How does a protein grip a surface that offers so little to hold? The site considered here is made of helical segments rich in alanine, with a few leucines, a glutamate and some adjoining loops. Alanine presents only a methyl group, and any polar group buried beside it must give up its contacts with water.

The target is a heavy-metal-associated domain-containing protein from Burkholderiales, or possibly one domain of it: MPEHTLLIPDLNCDHCVRSVTAALRALDPQAQVQVKLSQRLVQVITEATPAAVALALTAEGYPPQVEKD

The starting binder is a nanobody of 115 residues: QVQLQESGGGLVQPGGSLRLSCAASGSISGAIYSGWYRQPPGKQREWVATIFRGGEIAYADSVKGRFAISRDNAKNTVYLQMNDLKPEDTAVYYCNARYKGVPSWGQGTQVTVSS

Predicted starting complex, target first:
């Protein structure tokens, strides 16, 4: 499964980590999620497209920063 | 907790079409997103398509161009139109809807594509 790394500027607390993790696992139950809170990074291994991941996170209030590729 | 019921599965020949329905017992427009998943024989459940509250849609690469997800908020129903079906599309298809918290899931409907 492809791996995606996303910067989430609004990721600032342990509760935020649980919310982001839950949103991604709701999108794809097989998703493997690792959150690096101090870096505001989320790493996710999923068959969901980067667009779907970004939309799910945005819907939870945690829009990822758009990176050029 | 909203209850979901899938229907529309069946046996179809390769190249054929089916439309799946996912009827919700409550408002589907209240869901953050809803979507379709499938579990092929002997494999884990995999993501197929999602429709978000704002109308945005995303598909797995394996179904893009062949499947179309849609939503009818008045009927509290999400649809998956499946065209140009292939044997590898054979699976139990599940729908879900995510509200705050964990998503609600249906019981599944079998789709079999075989000559």
């Amino acid at each position: 499964m492809p791996e995606h790394t996303l910067l989430i500027p609004d990721l600032n607390c342990d509760h935020c980590v649980r919310s982001v993790t839950a949103a991604l696992r709701a999108l794809d139950p097989q998703a493997q999620v690792q959150v690096k809170l101090s870096q505001r990074l989320v790493q996710v291994i999923t068959e969901a497209t980067p667009a779907a991941v970004a939309l799910a996170l945005t819907a939870e209030g945690y829009p990822p920063q758009v990176e050029k590729d | 907790q909203v209850q979901l019921q899938e229907s529309g599965g069946g046996l179809v020949q390769p190249g054929g079409s089916l439309r799946l329905s996912c009827a919700a017992s409550g408002s589907i427009s209240g869901a953050i997103y809803s979507g379709w998943y499938r579990q092929p024989p002997g494999k884990q459940r995999e993501w197929v398509a999602t429709i978000f509250r704002g109308g945005e849609i995303a598909y797995a690469d394996s179904v893009k161009g062949r499947f179309a997800i849609s939503r009818d908020n008045a009927k509290n129903t999400v649809y998956l139109q499946m065209n140009d079906l292939k044997p590898e599309d054979t699976a139990v298809y599940y729908c879900n809807a995510r509200y705050k918290g964990v998503p609600s899931w249906g019981q599944g409907t079998q789709v079999t594509v075989s000559s």

All structures and binding effects below come from calculation, with no measurement behind them. Residues are numbered sequentially along each chain, without an antibody numbering scheme, and CDR1 to CDR3 are the nanobody's variable loops. At each step, a script mutates the current lead, the best design so far.

## Step 1: position 98

The first mutation changes arginine 98 to valine in the binder's CDR3. The starting design has no reliable modelled position on the target, so the arginine's contacts are unknown.

With the starting design as the baseline, the mutation raises predicted affinity, and the variant becomes the current lead. Val98 rests against the target's Ala26. A compact nonpolar side chain probably suits this methyl group, since it is cheaper to remove from water than a charged one.

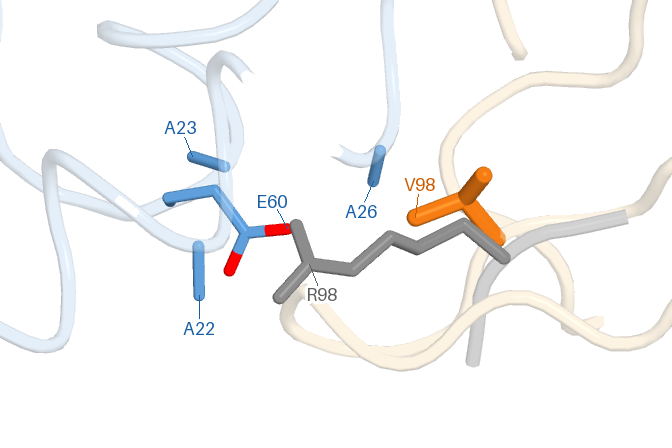
Arginine 98 to valine near the target's Ala22, Ala23, Ala26 and Glu60, with the old side chain gray, the new one orange and target residues blue. Throughout, dashed lines are the polar contacts of just the one model drawn; the description keeps to bonds found in a majority of the models.

## Step 2: positions 52, 58 and 96

This step changes phenylalanine 52 to tyrosine, alanine 58 to phenylalanine and asparagine 96 to alanine. In CDR2, Phe52 covers the target's Ala52, Leu55 and Ala56, while Ala58 grazes its Thr49 and Ala52. Asn96, in CDR3, hydrogen-bonds to the target's backbone at Ala26.

With these mutations, the binder may well bind much less avidly, as no dependable complex is predicted. The lead stays. A buried hydroxyl, added bulk or the missing hydrogen bond could each be responsible.

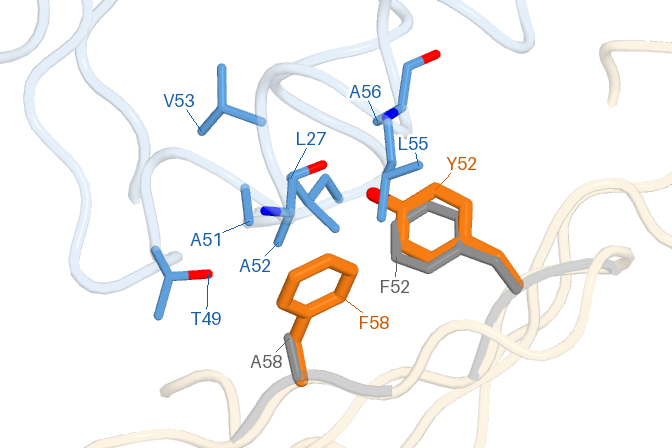
Phenylalanine 52 to tyrosine and alanine 58 to phenylalanine, laid onto the earlier pose near the target's Thr49, Ala52, Leu55 and Ala56.

## Step 3: position 52

Now a single mutation takes phenylalanine 52 to isoleucine, replacing the ring that lies on the target's Ala52, Leu55 and Ala56.

Put simply, this binder is predicted to stick far less tightly, and it is set aside. Its placement on the target becomes uncertain. Isoleucine is also hydrophobic, so shape seems to matter: a branched chain may not cover what a broad, flat ring does.

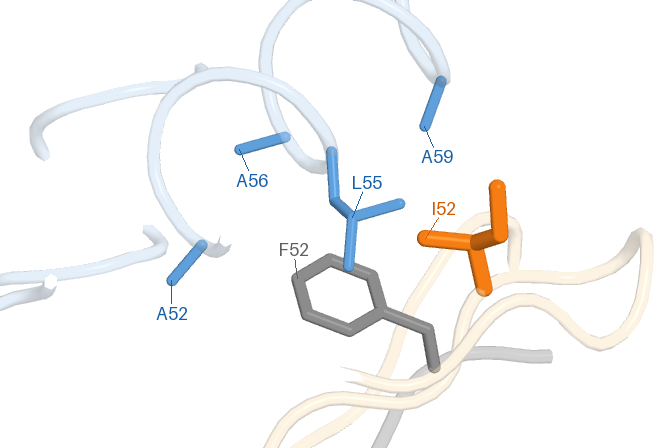
Phenylalanine 52 to isoleucine beside the target's Ala52, Leu55, Ala56 and Ala59.

## Step 4: position 56

In the binder's CDR2, Glu56 leans on the target's Leu55. The mutation is glutamate 56 to glutamine.

With the current lead as the baseline, predicted affinity stays about level, and the lead is kept. Gln56 makes the same contact. The two side chains share their length and methylene groups, which probably matter more to a leucine than the negative charge does.

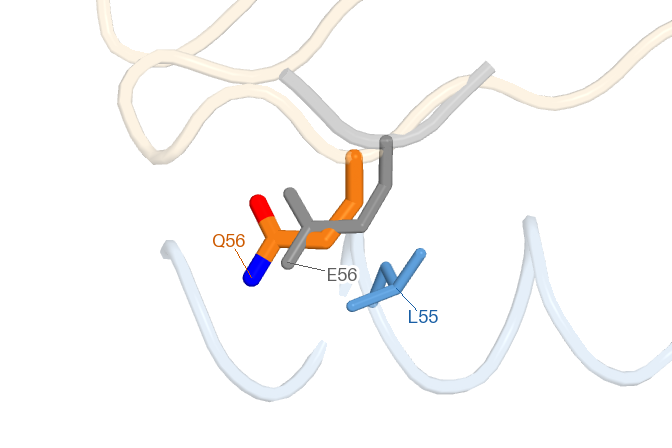
Glutamate 56 to glutamine next to the target's Leu55.

## Step 5: position 33

Next is tyrosine 33 to phenylalanine, in CDR1. The tyrosine contacts the target's Leu27 and Ala56 and hydrogen-bonds to its backbone at Ala23 and Leu27.

With this mutation, the binder is expected to bind more avidly, and it becomes the current lead. Phe33 loses the hydrogen bonds, keeps both nonpolar contacts and adds the target's Ala26. A hydrogen bond helps only if it repays the cost of leaving water, and here the hydroxyl apparently does not.

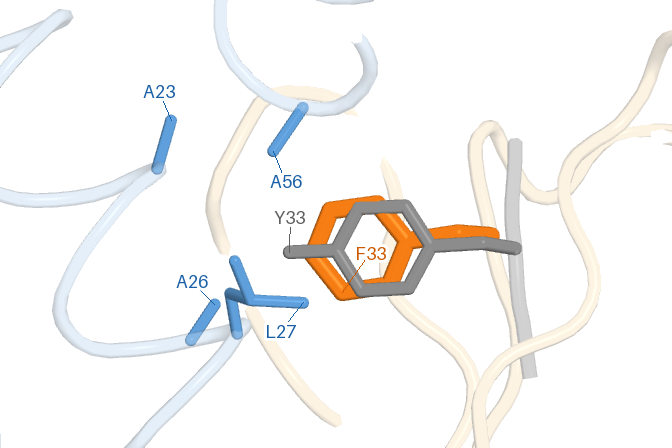
Tyrosine 33 to phenylalanine among the target's Ala23, Ala26, Leu27 and Ala56.

## Step 6: positions 33, 58 and 59

The mutations are phenylalanine 33 to leucine, alanine 58 to glycine and tyrosine 59 to tryptophan. Phe33 sits on the target's Ala26, Leu27 and Ala56. In CDR2, Ala58 brushes the target's Thr49 and Ala52, and Tyr59 just reaches Thr49.

In short, the binder is predicted to stick much less tightly, so the lead stands. No credible arrangement of the pair emerges. Losing the well-buried ring is a plausible cause, though the other two mutations cannot be excluded.

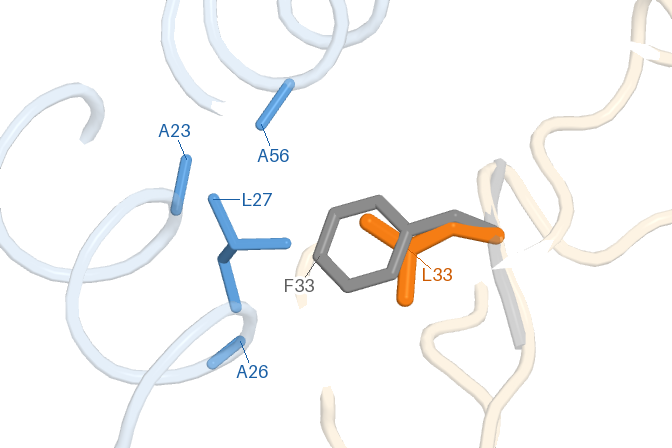
Phenylalanine 33 to leucine, laid onto the earlier pose near the target's Ala23, Ala26, Leu27 and Ala56.

## Step 7: positions 50, 59 and 101

This step combines threonine 50 to isoleucine, tyrosine 59 to phenylalanine and glycine 101 to proline. Thr50, in CDR2, meets the target's Leu27, and Tyr59 skims its Thr49. The backbone of Gly101, in CDR3, hydrogen-bonds to the target's Glu60.

Against the current lead, the mutations sharply lower predicted affinity and are dropped. The model finds no convincing placement. Proline lacks a backbone NH and restricts loop shape, making it a suspect, but it is not tested alone.

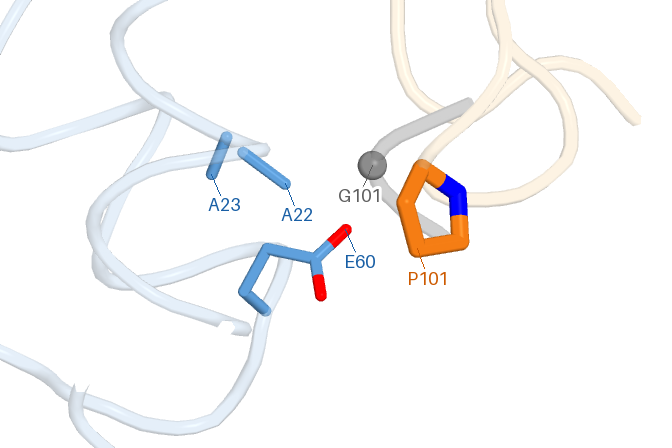
Glycine 101 to proline near the target's Ala22, Ala23 and Glu60.

## Step 8: position 32

The binder's Ile32, in CDR1, lies against the target's Ala59 and Glu60. The mutation is isoleucine 32 to lysine.

With lysine, the binder may well bind more avidly, according to the prediction, and this is the new lead. Lys32 still touches Ala59 and now hydrogen-bonds to its backbone. Lysine likely fits because it has both a nonpolar stem and a polar tip. No salt bridge to Glu60 appears in this model.

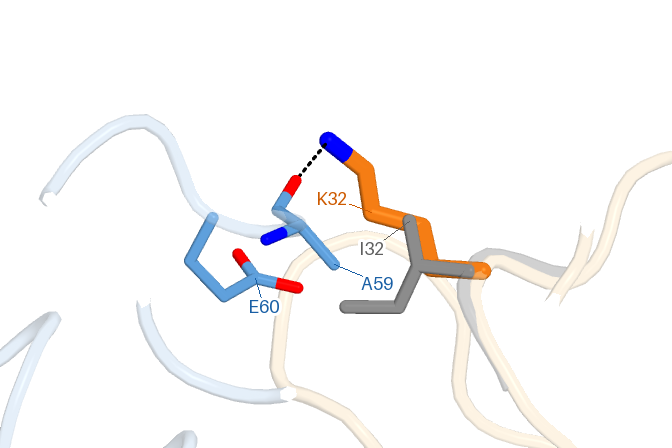
Isoleucine 32 to lysine beside the target's Ala59 and Glu60.

## Step 9: position 56

Glutamate 56 to glutamine returns, now in a lead carrying Val98, Phe33 and Lys32. The glutamate still touches the target's Leu55.

Put simply, the binder is predicted to stick much as before, and the lead keeps glutamate. Glutamine again preserves the contact, suggesting that the negative charge contributes little.

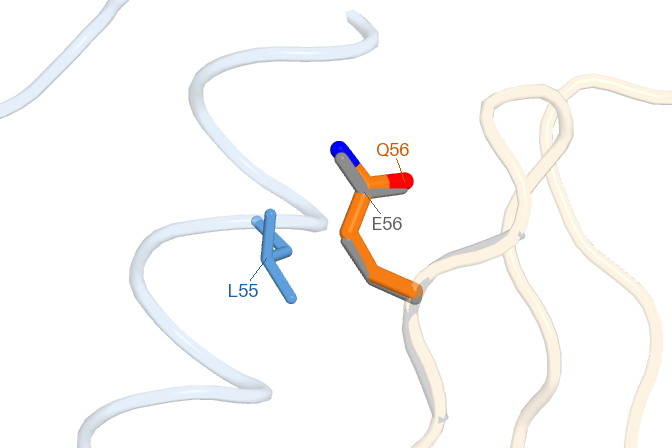
Glutamate 56 to glutamine by the target's Leu55.

## Step 10: position 98

The mutation valine 98 to arginine restores the starting residue where valine contacts the target's Ala26.

Relative to the current lead, this lowers predicted affinity, so valine stays. Arg98 reaches the target's Ala22 and Ala26, and both it and the binder's Lys32 form salt bridges with the target's Glu60. However, Asn96 loses its hydrogen bond to the Ala26 backbone, and Gly101 loses its bond to Glu60. In this setting, the gains seem not to cover the losses.

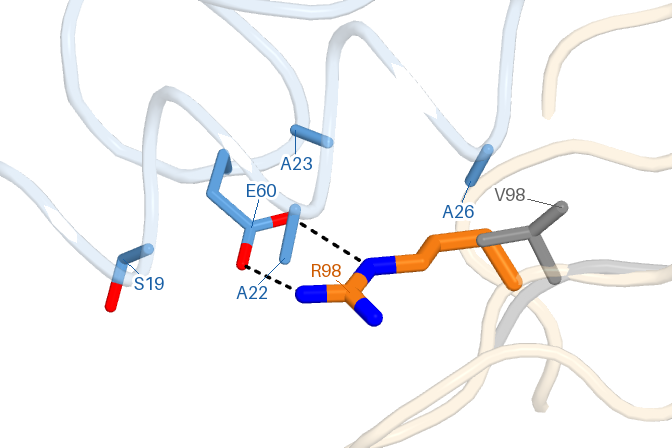
Valine 98 to arginine near the target's Ser19, Ala22, Ala23, Ala26 and Glu60.

## Step 11: position 103

The binder's Pro103, in CDR3, also rests on the target's Ala26. Here the mutation is proline 103 to leucine.

With leucine, the binder is expected to bind far less avidly, and the lead is unchanged. The complex can no longer be modelled reliably. Leucine may be too bulky here, or may leave the loop less well ordered.

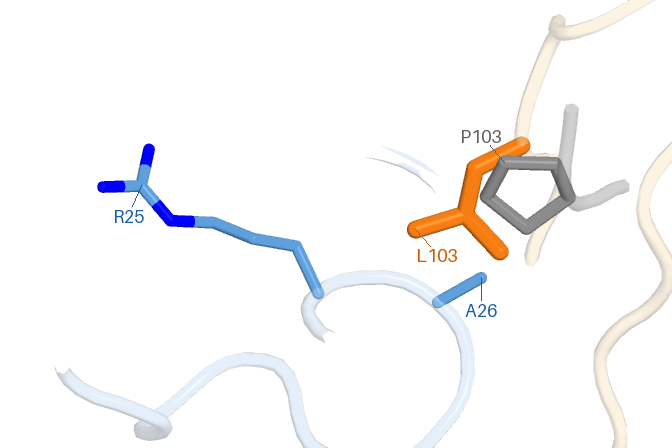
Proline 103 to leucine next to the target's Arg25 and Ala26.

## Step 12: position 56

This step changes glutamate 56 to arginine, reversing the charge that sits beside the target's Leu55.

Simply put, the binder is predicted to stick much less tightly and is discarded. It has no trustworthy docking position. Since neutral glutamine is tolerated, the trouble is probably arginine's size or positive charge.

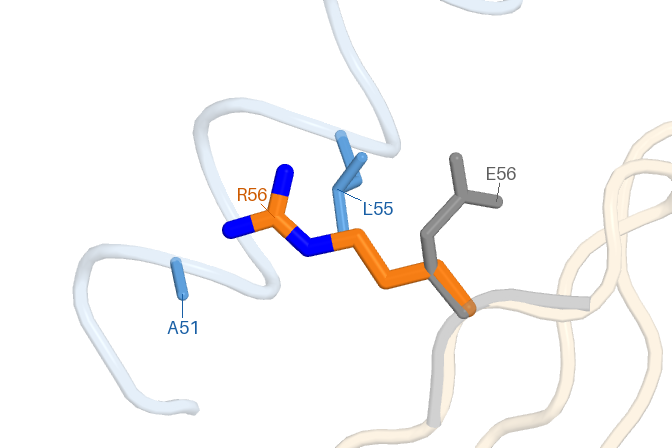
Glutamate 56 to arginine, laid onto the earlier pose near the target's Ala51 and Leu55.

## Step 13: position 103

The mutation proline 103 to methionine puts a flexible chain where the proline ring meets the target's Ala26.

With the current lead as the baseline, predicted affinity falls steeply, and proline is retained. Met103 still touches Ala26. The binder's Lys32 gains a salt bridge to the target's Glu60, while Gly101 loses its hydrogen bond there. That exchange hardly explains so large a drop, but a bulky residue again seems unwelcome.

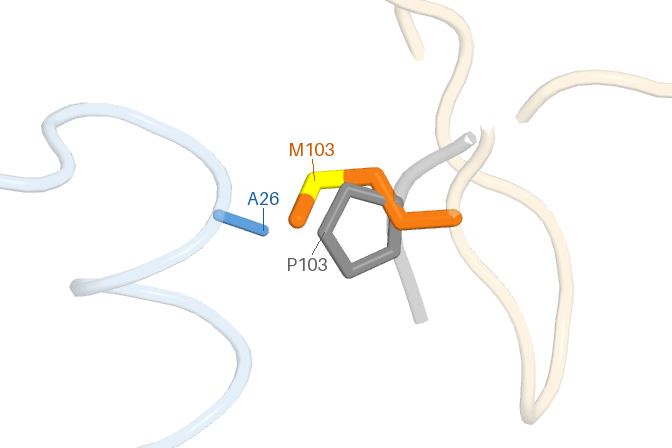
Proline 103 to methionine against the target's Ala26.

## Step 14: positions 32, 33 and 56

The mutations are lysine 32 to isoleucine, phenylalanine 33 to tyrosine and glutamate 56 to asparagine. On the target, Lys32 contacts and hydrogen-bonds to Ala59, Phe33 covers Ala26, Leu27 and Ala56, and Glu56 touches Leu55.

With all three, the binder may well bind much less avidly, and no clear complex is predicted. The lead holds. Two mutations undo earlier gains, yet the step 1 lead docks with both Ile32 and Tyr33. Asn56 therefore probably contributes, perhaps by being too short to lie along Leu55.

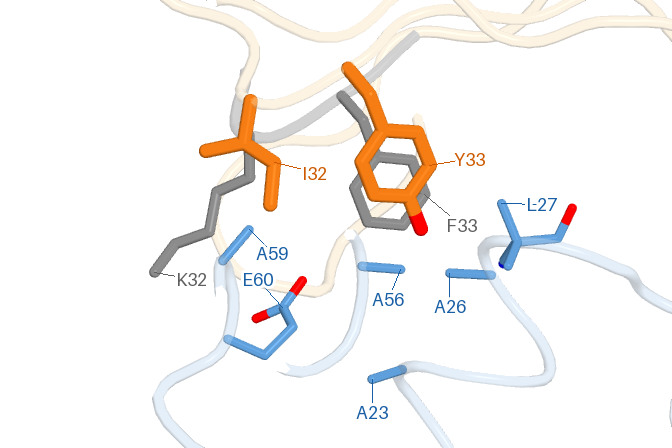
Phenylalanine 33 to tyrosine and lysine 32 to isoleucine near the target's Ala26, Leu27, Ala56, Ala59 and Glu60.

## Step 15: position 100

In the binder's CDR3, Lys100 makes only glancing contact with the target's Glu60. The mutation is lysine 100 to arginine.

Put simply, the binder is predicted to stick about as before, and lysine remains. Arg100 is equally peripheral, so exchanging one positive group for another probably changes little.

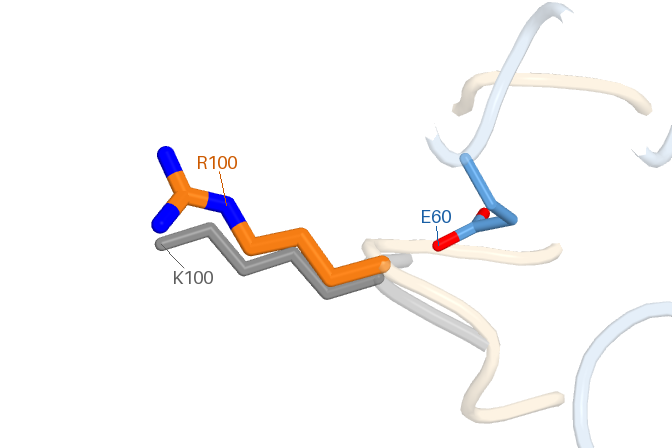
Lysine 100 to arginine near the target's Glu60.

## Step 16: positions 56, 98 and 103

This step combines glutamate 56 to glutamine, valine 98 to arginine and proline 103 to threonine. Glu56 touches the target's Leu55, while Val98 and Pro103 both contact its Ala26.

Against the current lead, the mutations greatly raise predicted affinity, and all are carried forward. Gln56 stays on Leu55 and Thr103 on Ala26. Arg98 lies across the target's Ala22 and Ala26 and joins Lys32 in forming salt bridges to Glu60. The binder's Gly101 loses its hydrogen bond, and its framework Trp47 leaves the target's Thr49 and Ala52.

Unlike in step 10, Asn96 keeps its bond to the target's backbone. Perhaps the small threonine lets CDR3 accommodate arginine without that sacrifice. Threonine is never tested alone, however, so the credit belongs to the combination.

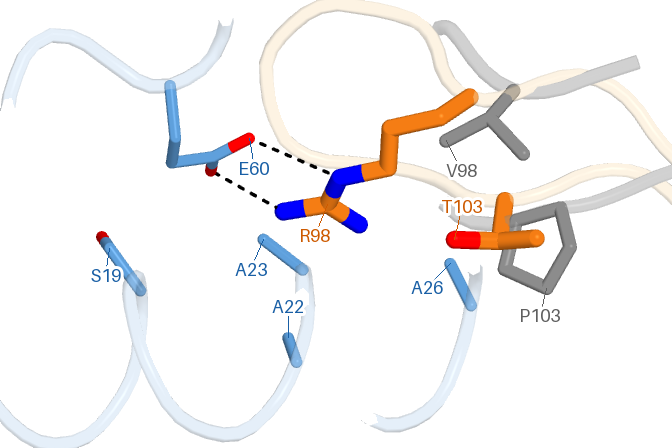
Valine 98 to arginine and proline 103 to threonine near the target's Ser19, Ala22, Ala23, Ala26 and Glu60.

## What the target asks of a binder

The step 16 design is the best overall, with a confidently modelled interface and far stronger predicted binding than the start. It differs from the start by Lys32, Phe33, Gln56 and Thr103, since position 98 has returned to arginine.

Its sequence is: QVQLQESGGGLVQPGGSLRLSCAASGSISGAKFSGWYRQPPGKQREWVATIFRGGQIAYADSVKGRFAISRDNAKNTVYLQMNDLKPEDTAVYYCNARYKGVTSWGQGTQVTVSS

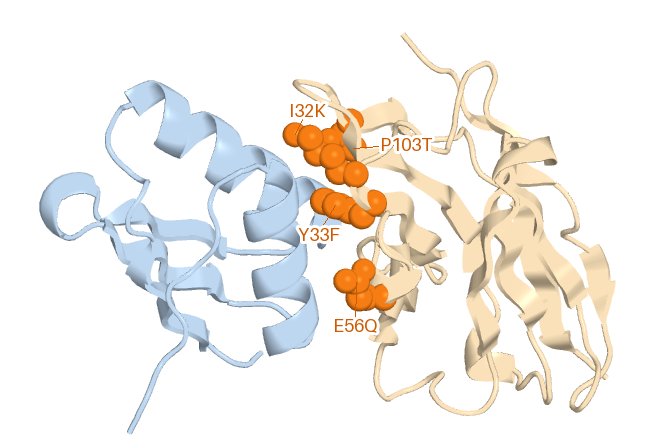
The final complex, with the target pale blue, the binder pale orange and side chains that differ from the start as orange spheres.

The predictions favor plain aromatic rings on the target's nonpolar helices: Phe33 over Ala26, Leu27 and Ala56, and Phe52 over Ala52, Leu55 and Ala56. Beside the target's Glu60, they favor long, positive side chains at binder positions 32 and 98, although arginine beats valine at 98 only in the company of Gln56 and Thr103. Position 56 suits glutamine or glutamate, and position 103 a compact residue.

Other contacts are present in the model but not tested individually. The binder's Asn96 and Tyr37 hydrogen-bond to the target's backbone around Ala26, and Thr50 touches its Leu27. Framework residues Gln44, Arg45 and Trp105 meet the target's loop at Pro29 and Gln30, while Trp47 meets its Glu47 and Ala48.

The predictions argue against a hydroxyl on ring 33, isoleucine in place of ring 52, arginine at 56, and leucine or methionine at 103. They favor adding salt bridges to Glu60 only where the surrounding fit, probably including Asn96's hydrogen bond, survives.